Substitutions in a nanobody against a Snodgrassella alvi peptidase-domain protein

Target sequence: MVEVSEKWARNNIGNNLKSISIITASGDSMHPTFHNGDWLFVDQTINFYEGDGIYVFASAIGLKVKRLQRALNGDLWVVSDNKAYTIDVIPKSELDTIKICGKVVATLRLERI

Starting nanobody (VHH) sequence: QVQLVESGGGLVQAGASLRLSCAASGSIDSSRILVMGWYRQAPGKQRELVAAIISQNGETNYADSVKGRFTISRDRAKNMVYLQMNSLKPEDTAVYYCNFIIFEGGKITQSWGQGTQVTVSS

A model of the two together, with the target as the first chain:
């Protein structure tokens, strides 16, 4: 599971002058798309679902970075790109339980093997 | 369009130091520059990240092979990035490229320098 870092939260609270924020990925839930320690570039002006993509969103358990996809029935699929993880589904009646904070538009891989 | 110019490369013996500099030519708003970094490419190898720095907050990251020997720094006001390379080894021989990650025209783009040769003889 990729978690939004404390540094991202501090930067965004203390400096909201930019539309692009950089956060550090943690965990392996989005492997191989990005890896623990990668810098993720987040466009904060895209604070709504605009189609399939990787988003930063707030949930009851905190900030998450996952692929979001709308199913044909209107449900929101919360997808980890690492296939060892299961897909979470947010019923369309519960979409107000999350808040999209931005869209990941680029990554920078800082370590490789 | 941002153009990057590296300087400071050269031929040195193992154990020596070099300092690379990179400047953005022309006028660019510093707030558009997100990340500054250095990459290198040795003959027959893929280009690899050496070091990167987040322009706004100064957070850095380094390749394991250079950690403790190389230091990245930047001057936000001048849109410059530096790489201090100490204790150079023959395996540091490569062309070093400056890279800026920039938010421009509503999207993230990369700008690259032409490269500067660093050669470390034994």
């Amino acid at each position: 599971m990729v978690e939004v870092s404390e540094k991202w939260a501090r930067n965004n609270i203390g400096n909201n002058l930019k539309s692009i924020s950089i956060i550090t990925a943690s965990g392996d839930s989005m492997h191989p798309t990005f890896h623990n320690g990668d810098w993720l570039f987040v466009d904060q002006t895209i604070n709504f679902y605009e189609g399939d993509g990787i988003y930063v969103f707030a949930s009851a358990i905190g900030l998450k970075v996952k692929r979001l996809q709308r199913a044909l029935n209107g449900d929101l699929w919360v997808v980890s790109d690492n296939k060892a993880y299961t897909i979470d589904v947010i019923p369309k009646s519960e979409l107000d339980t999350i808040k999209i904070c931005g869209k990941v538009v680029a990554t920078l891989r800082l370590e490789r093997i | 369009q941002v153009q990057l110019v590296e300087s400071g490369g050269g031929l040195v013996q193992a154990g020596a130091s070099l300092r690379l500099s990179c400047a953005a030519s022309g006028s660019i708003d510093s707030s558009r520059i997100l990340v500054m970094g250095w990459y290198r490419q040795a003959p027959g190898k893929q280009r690899e990240l050496v070091a990167a720095i987040i322009s706004q907050n100064g957070e850095t990251n380094y390749a394991d092979s250079v950690k403790g020997r190389f230091t990245i720094s930047r001057d936000r006001a001048k849109n410059m990035v530096y790489l201090q390379m100490n204790s150079l080894k023959p395996e540091d021989t490569a062309v070093y490229y400056c890279n800026f990650i920039i938010f421009e025209g509503g999207k993230i783009t990369q700008s690259w320098g032409q490269g500067t040769q660093v050669t470390v003889s034994s």

The target is a peptidase S24/S26A/S26B/S26C domain-containing protein from Snodgrassella alvi, possibly a single domain of it. Its site combines strand residues, including Ile20, Ile22, Trp39, Phe41 and Leu108, with loop residues, including Met1, Val2, Val4, Trp8, Leu17 and Leu110.

Every structure and outcome here comes from computation, with no affinity measured. Numbering runs sequentially along each chain instead of following an antibody scheme. From here on, residues belong to the binder unless marked as the target's. The starting nanobody, initially the best design so far, cannot be placed reliably on the target.

What happens when CDR2 changes asparagine 57 to serine and glutamate 59 to glycine?

Result: Computed binding goes down. Neither this design nor the start has a dependable pose, so contacts cannot explain why.

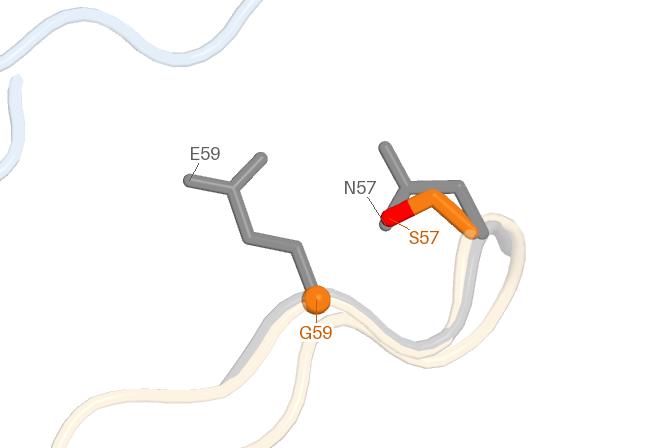
Asparagine 57 to serine and glutamate 59 to glycine, overlaid on the new pose, with old side chains gray, new ones orange and no target residue (otherwise blue) near enough to draw. The close-ups each come from a single predicted structure, whose polar contacts are dashed; the discussion ignores those that don't recur across predictions.

What does glutamine 56 to threonine, also in CDR2, do?

Result: It is expected to hurt. The placement stays uncertain, leaving no contacts to interpret, and the start remains the best design so far.

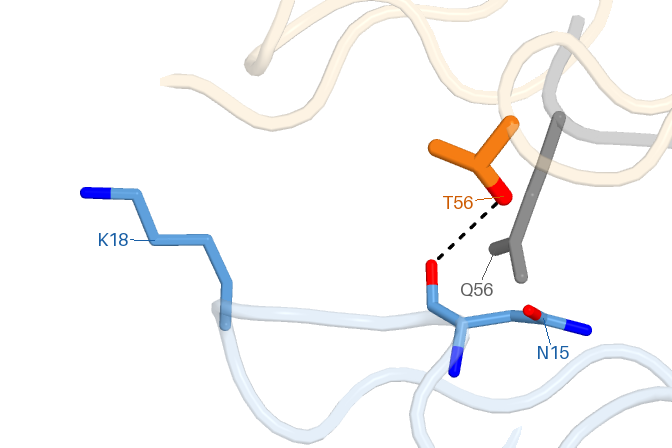
Glutamine 56 to threonine, with target Asn15 and Lys18.

How does glutamine 110 to glutamate in CDR3 fare?

Result: Computed binding goes up, making this the best design so far. The nanobody now has a credible pose, but the newly charged side chain makes no consistent target contact that would explain the gain.

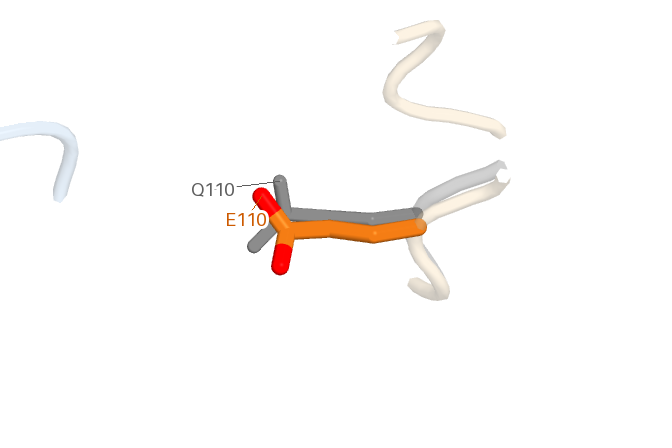
Glutamine 110 to glutamate, with no target residue near enough to draw.

With Glu110 kept, what follows from alanine 52 to valine and glutamate 59 to alanine in CDR2?

Result: A large predicted loss. Ala52 and Glu59 both rest against target Trp39, and the variant has no reliable pose. Branched valine may crowd the ring, or alanine at 59 may fall short of it.

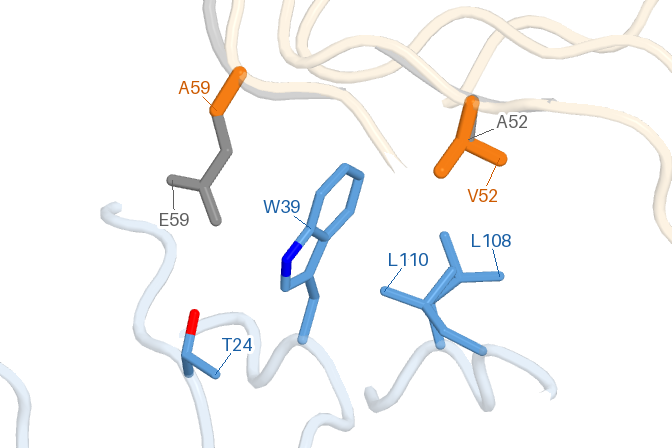
Alanine 52 to valine and glutamate 59 to alanine, overlaid on the earlier pose, with target Thr24, Trp39, Leu108 and Leu110.

What about serine 30 to lysine in CDR1 with glutamate 104 to serine in CDR3?

Result: A predicted gain, and both are carried forward. Lys30 grazes target Leu17, whereas Ser30 and both residues at 104 lack steady contacts. The pose shifts: Arg32 gains hydrogen bonds to the backbone of target Leu17 and Ile20, Ile101 meets target Val2, and Asp64 leaves target Ile113. The benefit may therefore be indirect, and this design cannot assign it to either substitution.

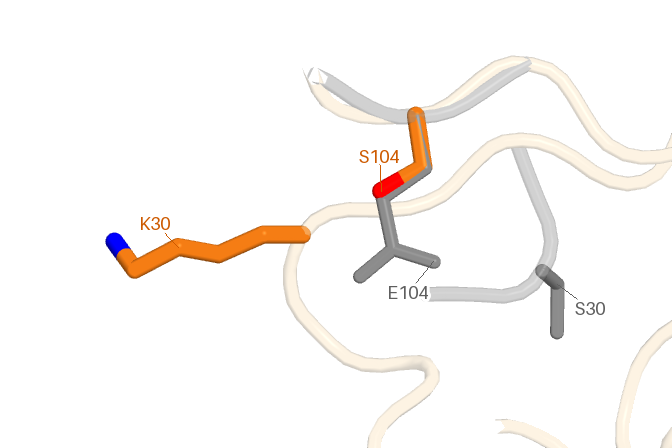
Serine 30 to lysine and glutamate 104 to serine, overlaid on the new pose, with no target residue in range.

What is the effect of serine 31 to alanine in CDR1 with phenylalanine 103 to leucine in CDR3?

Result: Computed binding drops sharply. Phe103 lies against target Trp8, Leu17 and Ile20, but leucine keeps only the last, and Ala31 loses serine's light touch on target Leu17. As the pose moves, Ile101 leaves target Val2 and Ile108 leaves target Val4 and Trp8. The aromatic ring plausibly spans a patch that leucine cannot, though Ala31 may contribute.

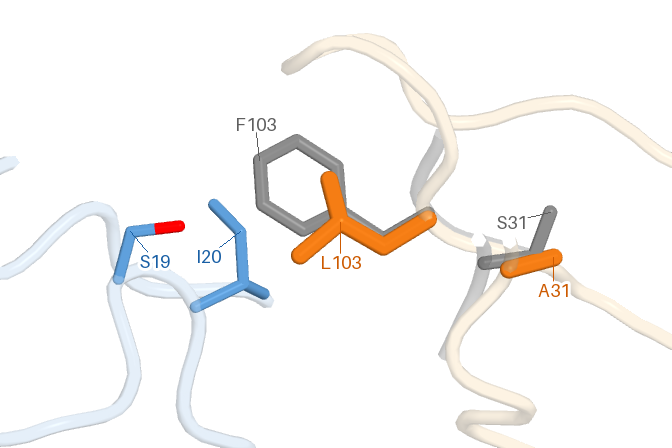
Serine 31 to alanine and phenylalanine 103 to leucine, overlaid on the new pose, with target Ser19 and Ile20.

How do arginine 32 to tryptophan in CDR1 and isoleucine 54 to tyrosine in CDR2 perform?

Result: They are expected to hurt badly, and no trustworthy pose remains. Arg32 hydrogen-bonds to the backbone of target Leu17 and Ile20, a pattern tryptophan is unlikely to reproduce. Ile54 fits against target Ile22 and Trp39, where tyrosine may be too bulky.

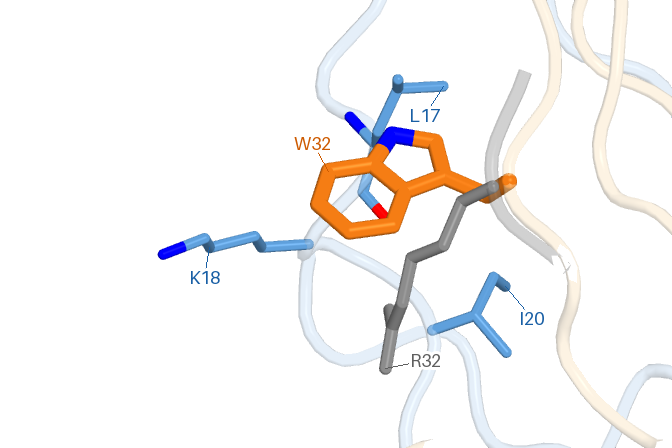
Arginine 32 to tryptophan, overlaid on the earlier pose, with target Leu17, Lys18 and Ile20.

What comes of leucine 34 to glutamate in CDR1 with lysine 107 to arginine in CDR3?

Result: The predicted loss is large, and the placement becomes uncertain. Leu34 covers target Ile20 and Phe41, while Lys107 only brushes target Trp8. Burying a charge against nonpolar side chains is the likelier cause, though it is not tested alone.

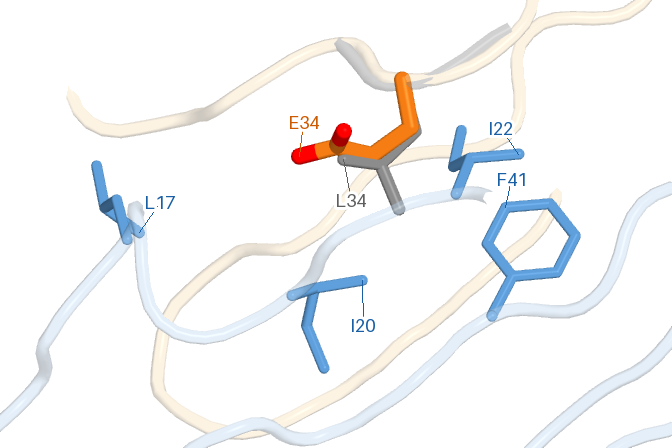
Leucine 34 to glutamate, overlaid on the earlier pose, with target Leu17, Ile20, Ile22 and Phe41.

What if CDR2 changes alanine 52 to proline and glutamine 56 to aspartate?

Result: Computed binding rises, and both join Lys30, Ser104 and Glu110 in the best design so far. Pro52 keeps alanine's contact with target Trp39 and adds target Leu108, while position 56 has no steady contact before or after. Framework Tyr39 gains packing against target Met1, and Asn61 leaves target Trp39. Proline's compact ring may fill the nonpolar space better, but its share is not isolated.

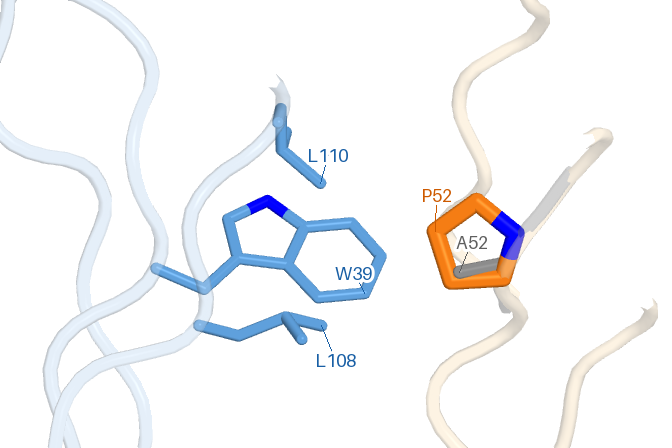
Alanine 52 to proline, with target Trp39, Leu108 and Leu110.

What does glutamate 59 to leucine do alone?

Result: Computed binding falls steeply. Glu59 lies along target Trp39, and with leucine the pose is no longer dependable. Designs with glycine or alanine here also lose, suggesting a preference for a long side chain with a polar tip.

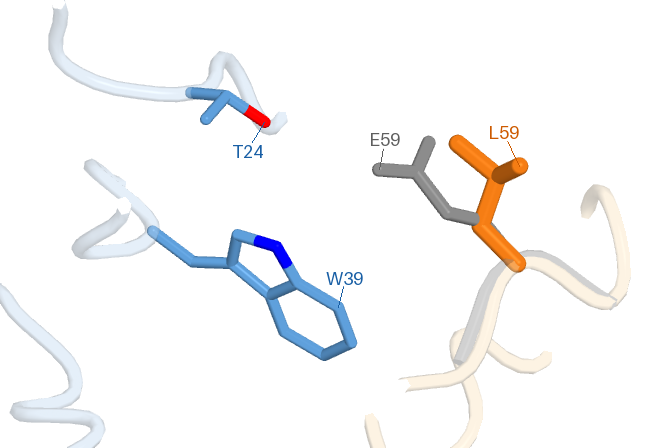
Glutamate 59 to leucine, overlaid on the earlier pose, with target Thr24 and Trp39.

How does the interface respond to valine 35 to isoleucine in CDR1 with isoleucine 54 to valine in CDR2?

Result: A large predicted loss, with no reliable placement. Val35 contacts target Trp39 and Phe41, and Ile54 contacts target Ile22 and Trp39. One gains a carbon and the other loses one, so local shape seems to matter more than total hydrophobic bulk.

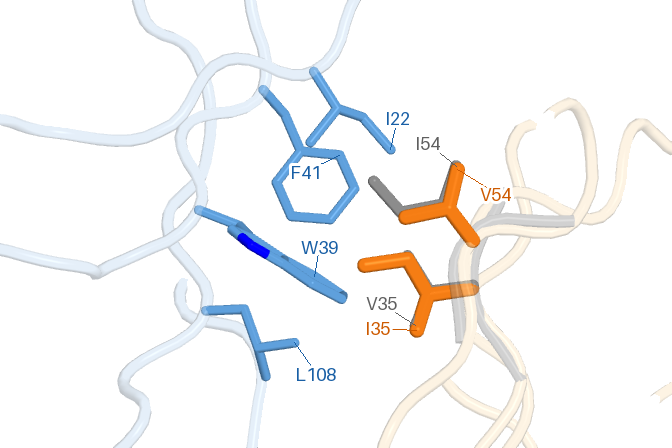
Valine 35 to isoleucine and isoleucine 54 to valine, overlaid on the earlier pose, with target Ile22, Trp39, Phe41 and Leu108.

And isoleucine 108 to leucine in CDR3?

Result: This is expected to hurt greatly. Ile108 bridges target Val4, Trp8 and Phe41, whereas leucine retains only the last. Tyr39 and Glu110 also lose hold of target Met1. Since the two side chains are isomers, the position of the branch probably determines the fit.

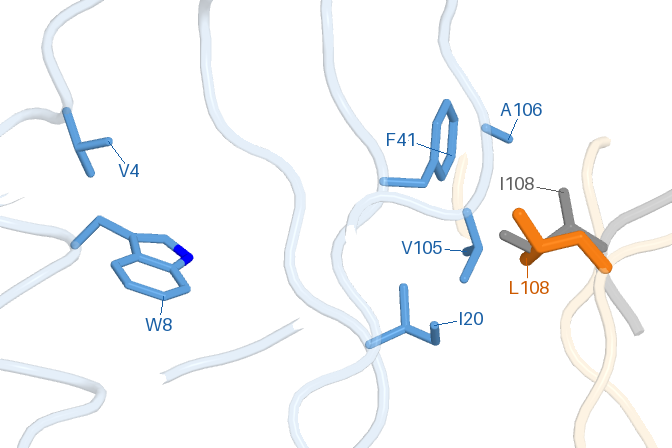
Isoleucine 108 to leucine, with target residues including Val4, Trp8 and Phe41.

What do glycine 105 to arginine and glutamate 110 to phenylalanine do in CDR3?

Result: Computed binding goes far down. In the best design so far, Glu110 rests against target Met1 and Val2 and hydrogen-bonds to the latter's backbone. Phenylalanine keeps none of this, while Tyr39 leaves target Met1 and Ile101 leaves target Val2. Release of the target's N-terminal end may explain the loss. Position 105 makes no steady contact either way, but replacing glycine could alter the loop.

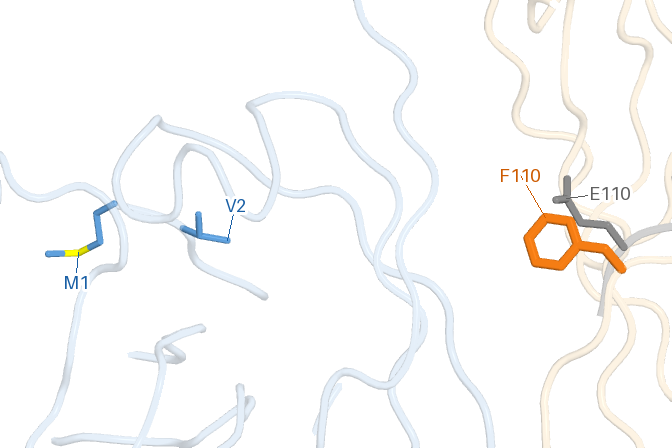
Glutamate 110 to phenylalanine, with target Met1 and Val2.

How does serine 31 to glycine in CDR1 fare alongside isoleucine 108 to valine in CDR3?

Result: The pair brings a large predicted loss. Val108 meets target Ala106 in place of isoleucine's partners, and position 31 no longer grazes target Leu17. In the shifted pose, Arg32 also leaves target Leu17, and Tyr39 loses its hydrogen bond to target Met1. Together with the leucine design, this suggests that position 108 needs both isoleucine's length and its branching, although Gly31 may matter too.

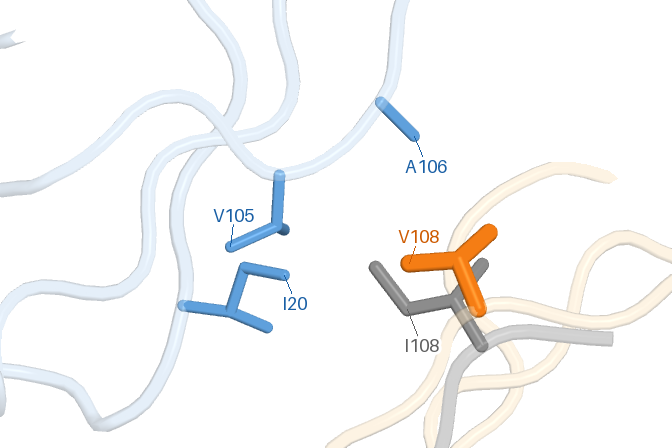
Isoleucine 108 to valine, overlaid on the new pose, with target Ile20, Val105 and Ala106.

What follows from leucine 34 to tryptophan in CDR1 with threonine 60 to valine in CDR2?

Result: Computed binding is much lower, and no convincing pose emerges. Thr60 only skims target Trp39, while Leu34 sits against target Ile20 and Phe41, where tryptophan may not fit. This and the glutamate design suggest a medium-sized nonpolar residue at 34, though both carry a second substitution.

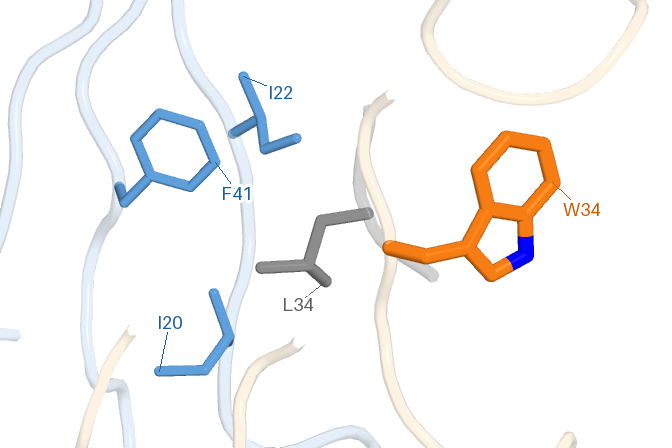
Leucine 34 to tryptophan, overlaid on the earlier pose, with target Ile20, Ile22 and Phe41.

What is the effect of lysine 30 to isoleucine in CDR1?

Result: A predicted loss. Lysine's faint contact with target Leu17 disappears, along with Arg32's hold on that residue and Tyr39's hydrogen bond to target Met1. Position 30 may act mainly by influencing how its loop sits.

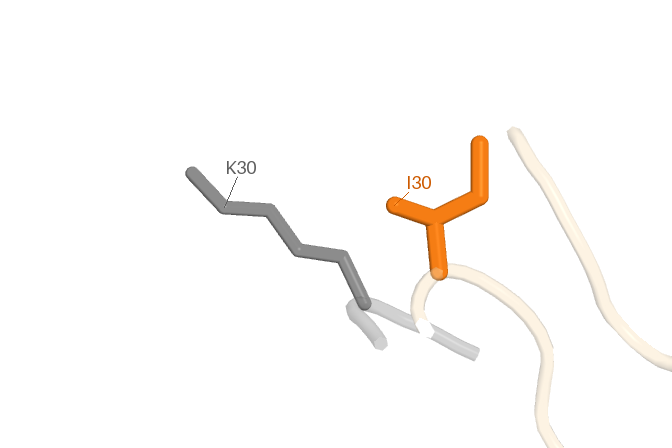
Lysine 30 to isoleucine, with no target residue near enough to draw.

What about lysine 107 to valine in CDR3?

Result: It is expected to hurt substantially. Valine loses lysine's glancing contact with target Trp8, and Tyr39 and Glu110 lose their contacts with target Met1. So small a direct contact hardly explains the outcome; branched valine may instead reshape CDR3.

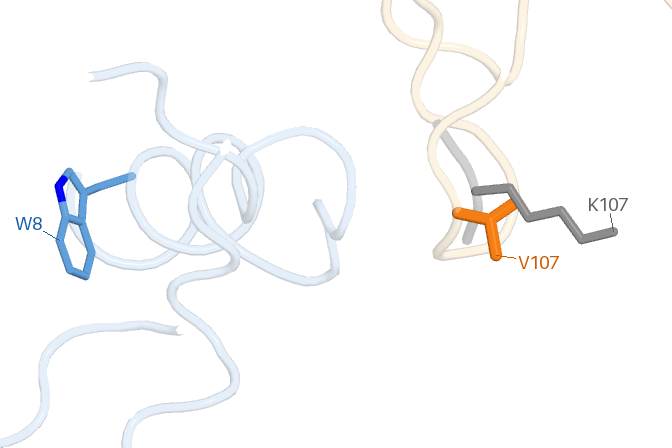
Lysine 107 to valine, with target Trp8.

What happens on returning lysine 30 to serine?

Result: Computed binding goes down a long way. Serine lacks the light contact with target Leu17, the pose moves, and Arg32 loses its hydrogen bonds to target Leu17 and Ile20. Because Ser104 stays, this design shows that Lys30 matters in its own right. Both replacements at 30 disturb Arg32, suggesting that lysine helps position it.

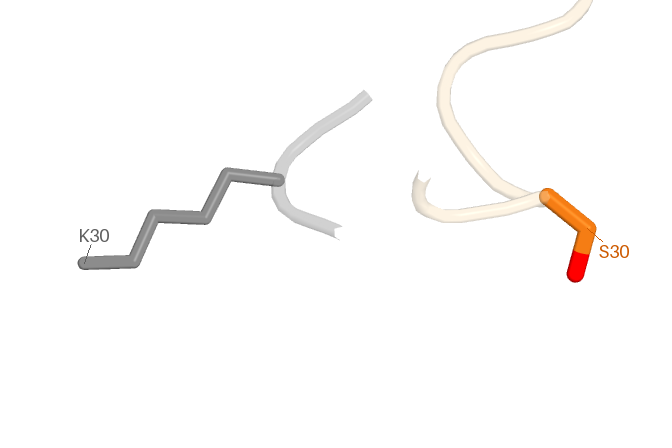
Lysine 30 to serine, overlaid on the new pose, with no target residue in range.

How do isoleucine 54 to phenylalanine in CDR2 and glycine 106 to proline in CDR3 perform?

Result: The predicted loss is large, leaving the placement unresolved. Phenylalanine may crowd Ile54's partners, target Ile22 and Trp39. Gly106 skirts target Trp8, Ala9 and Arg10, where proline could force a different backbone shape. Either could be responsible.

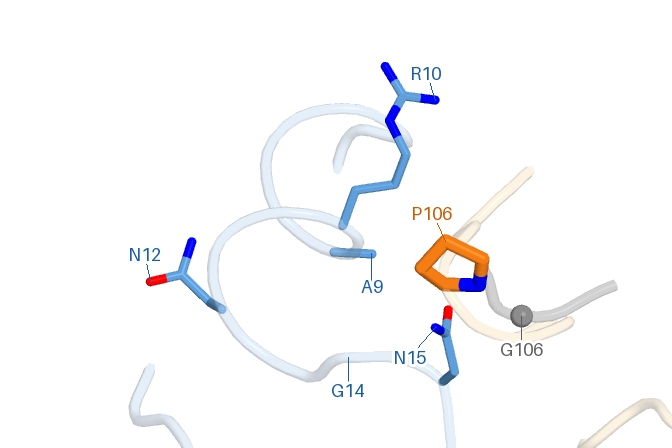
Glycine 106 to proline, overlaid on the target's Ala9, Arg10, Asn12, Gly14 and Asn15.

The best design overall combines serine 30 to lysine, alanine 52 to proline, glutamine 56 to aspartate, glutamate 104 to serine and glutamine 110 to glutamate. Its computed binding is far above the start's, and its interface is modelled with moderate confidence.

Final sequence: QVQLVESGGGLVQAGASLRLSCAASGSIDKSRILVMGWYRQAPGKQRELVAPIISDNGETNYADSVKGRFTISRDRAKNMVYLQMNSLKPEDTAVYYCNFIIFSGGKITESWGQGTQVTVSS

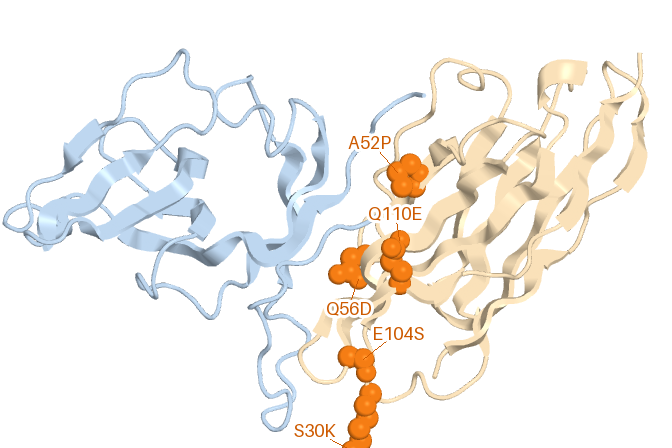
The whole final complex, target pale blue and binder pale orange, with side chains that differ from the start as orange spheres.

For this target, the predictions favor closely fitted nonpolar side chains. Leu34, Val35, Pro52 and Ile54 cover the target's strand surface around Ile20, Ile22, Trp39, Phe41 and Leu108. Ile101, aromatic Phe103 and Ile108 link that surface to target Val2, Val4 and Trp8. Leu49 and Asn61 extend the interface to target Leu110, and Gln46 to target Ile113.

Around this core, they favor polar side chains that reach the target's backbone: Arg32 at target Leu17 and Ile20, and Tyr39 and Glu110 at target Met1 and Val2, with Trp112 packing alongside. They also favor keeping Glu59 against target Trp39, and Lys30 and Lys107 despite their slight contacts.

The clearest things to avoid are leucine at 59 or 108, serine or isoleucine at 30, and valine at 107, each predicted to hurt alone. Paired substitutions argue less directly against charge at 34, aromatic bulk at 32, 34, 54 or 110, and removing the ring at 103.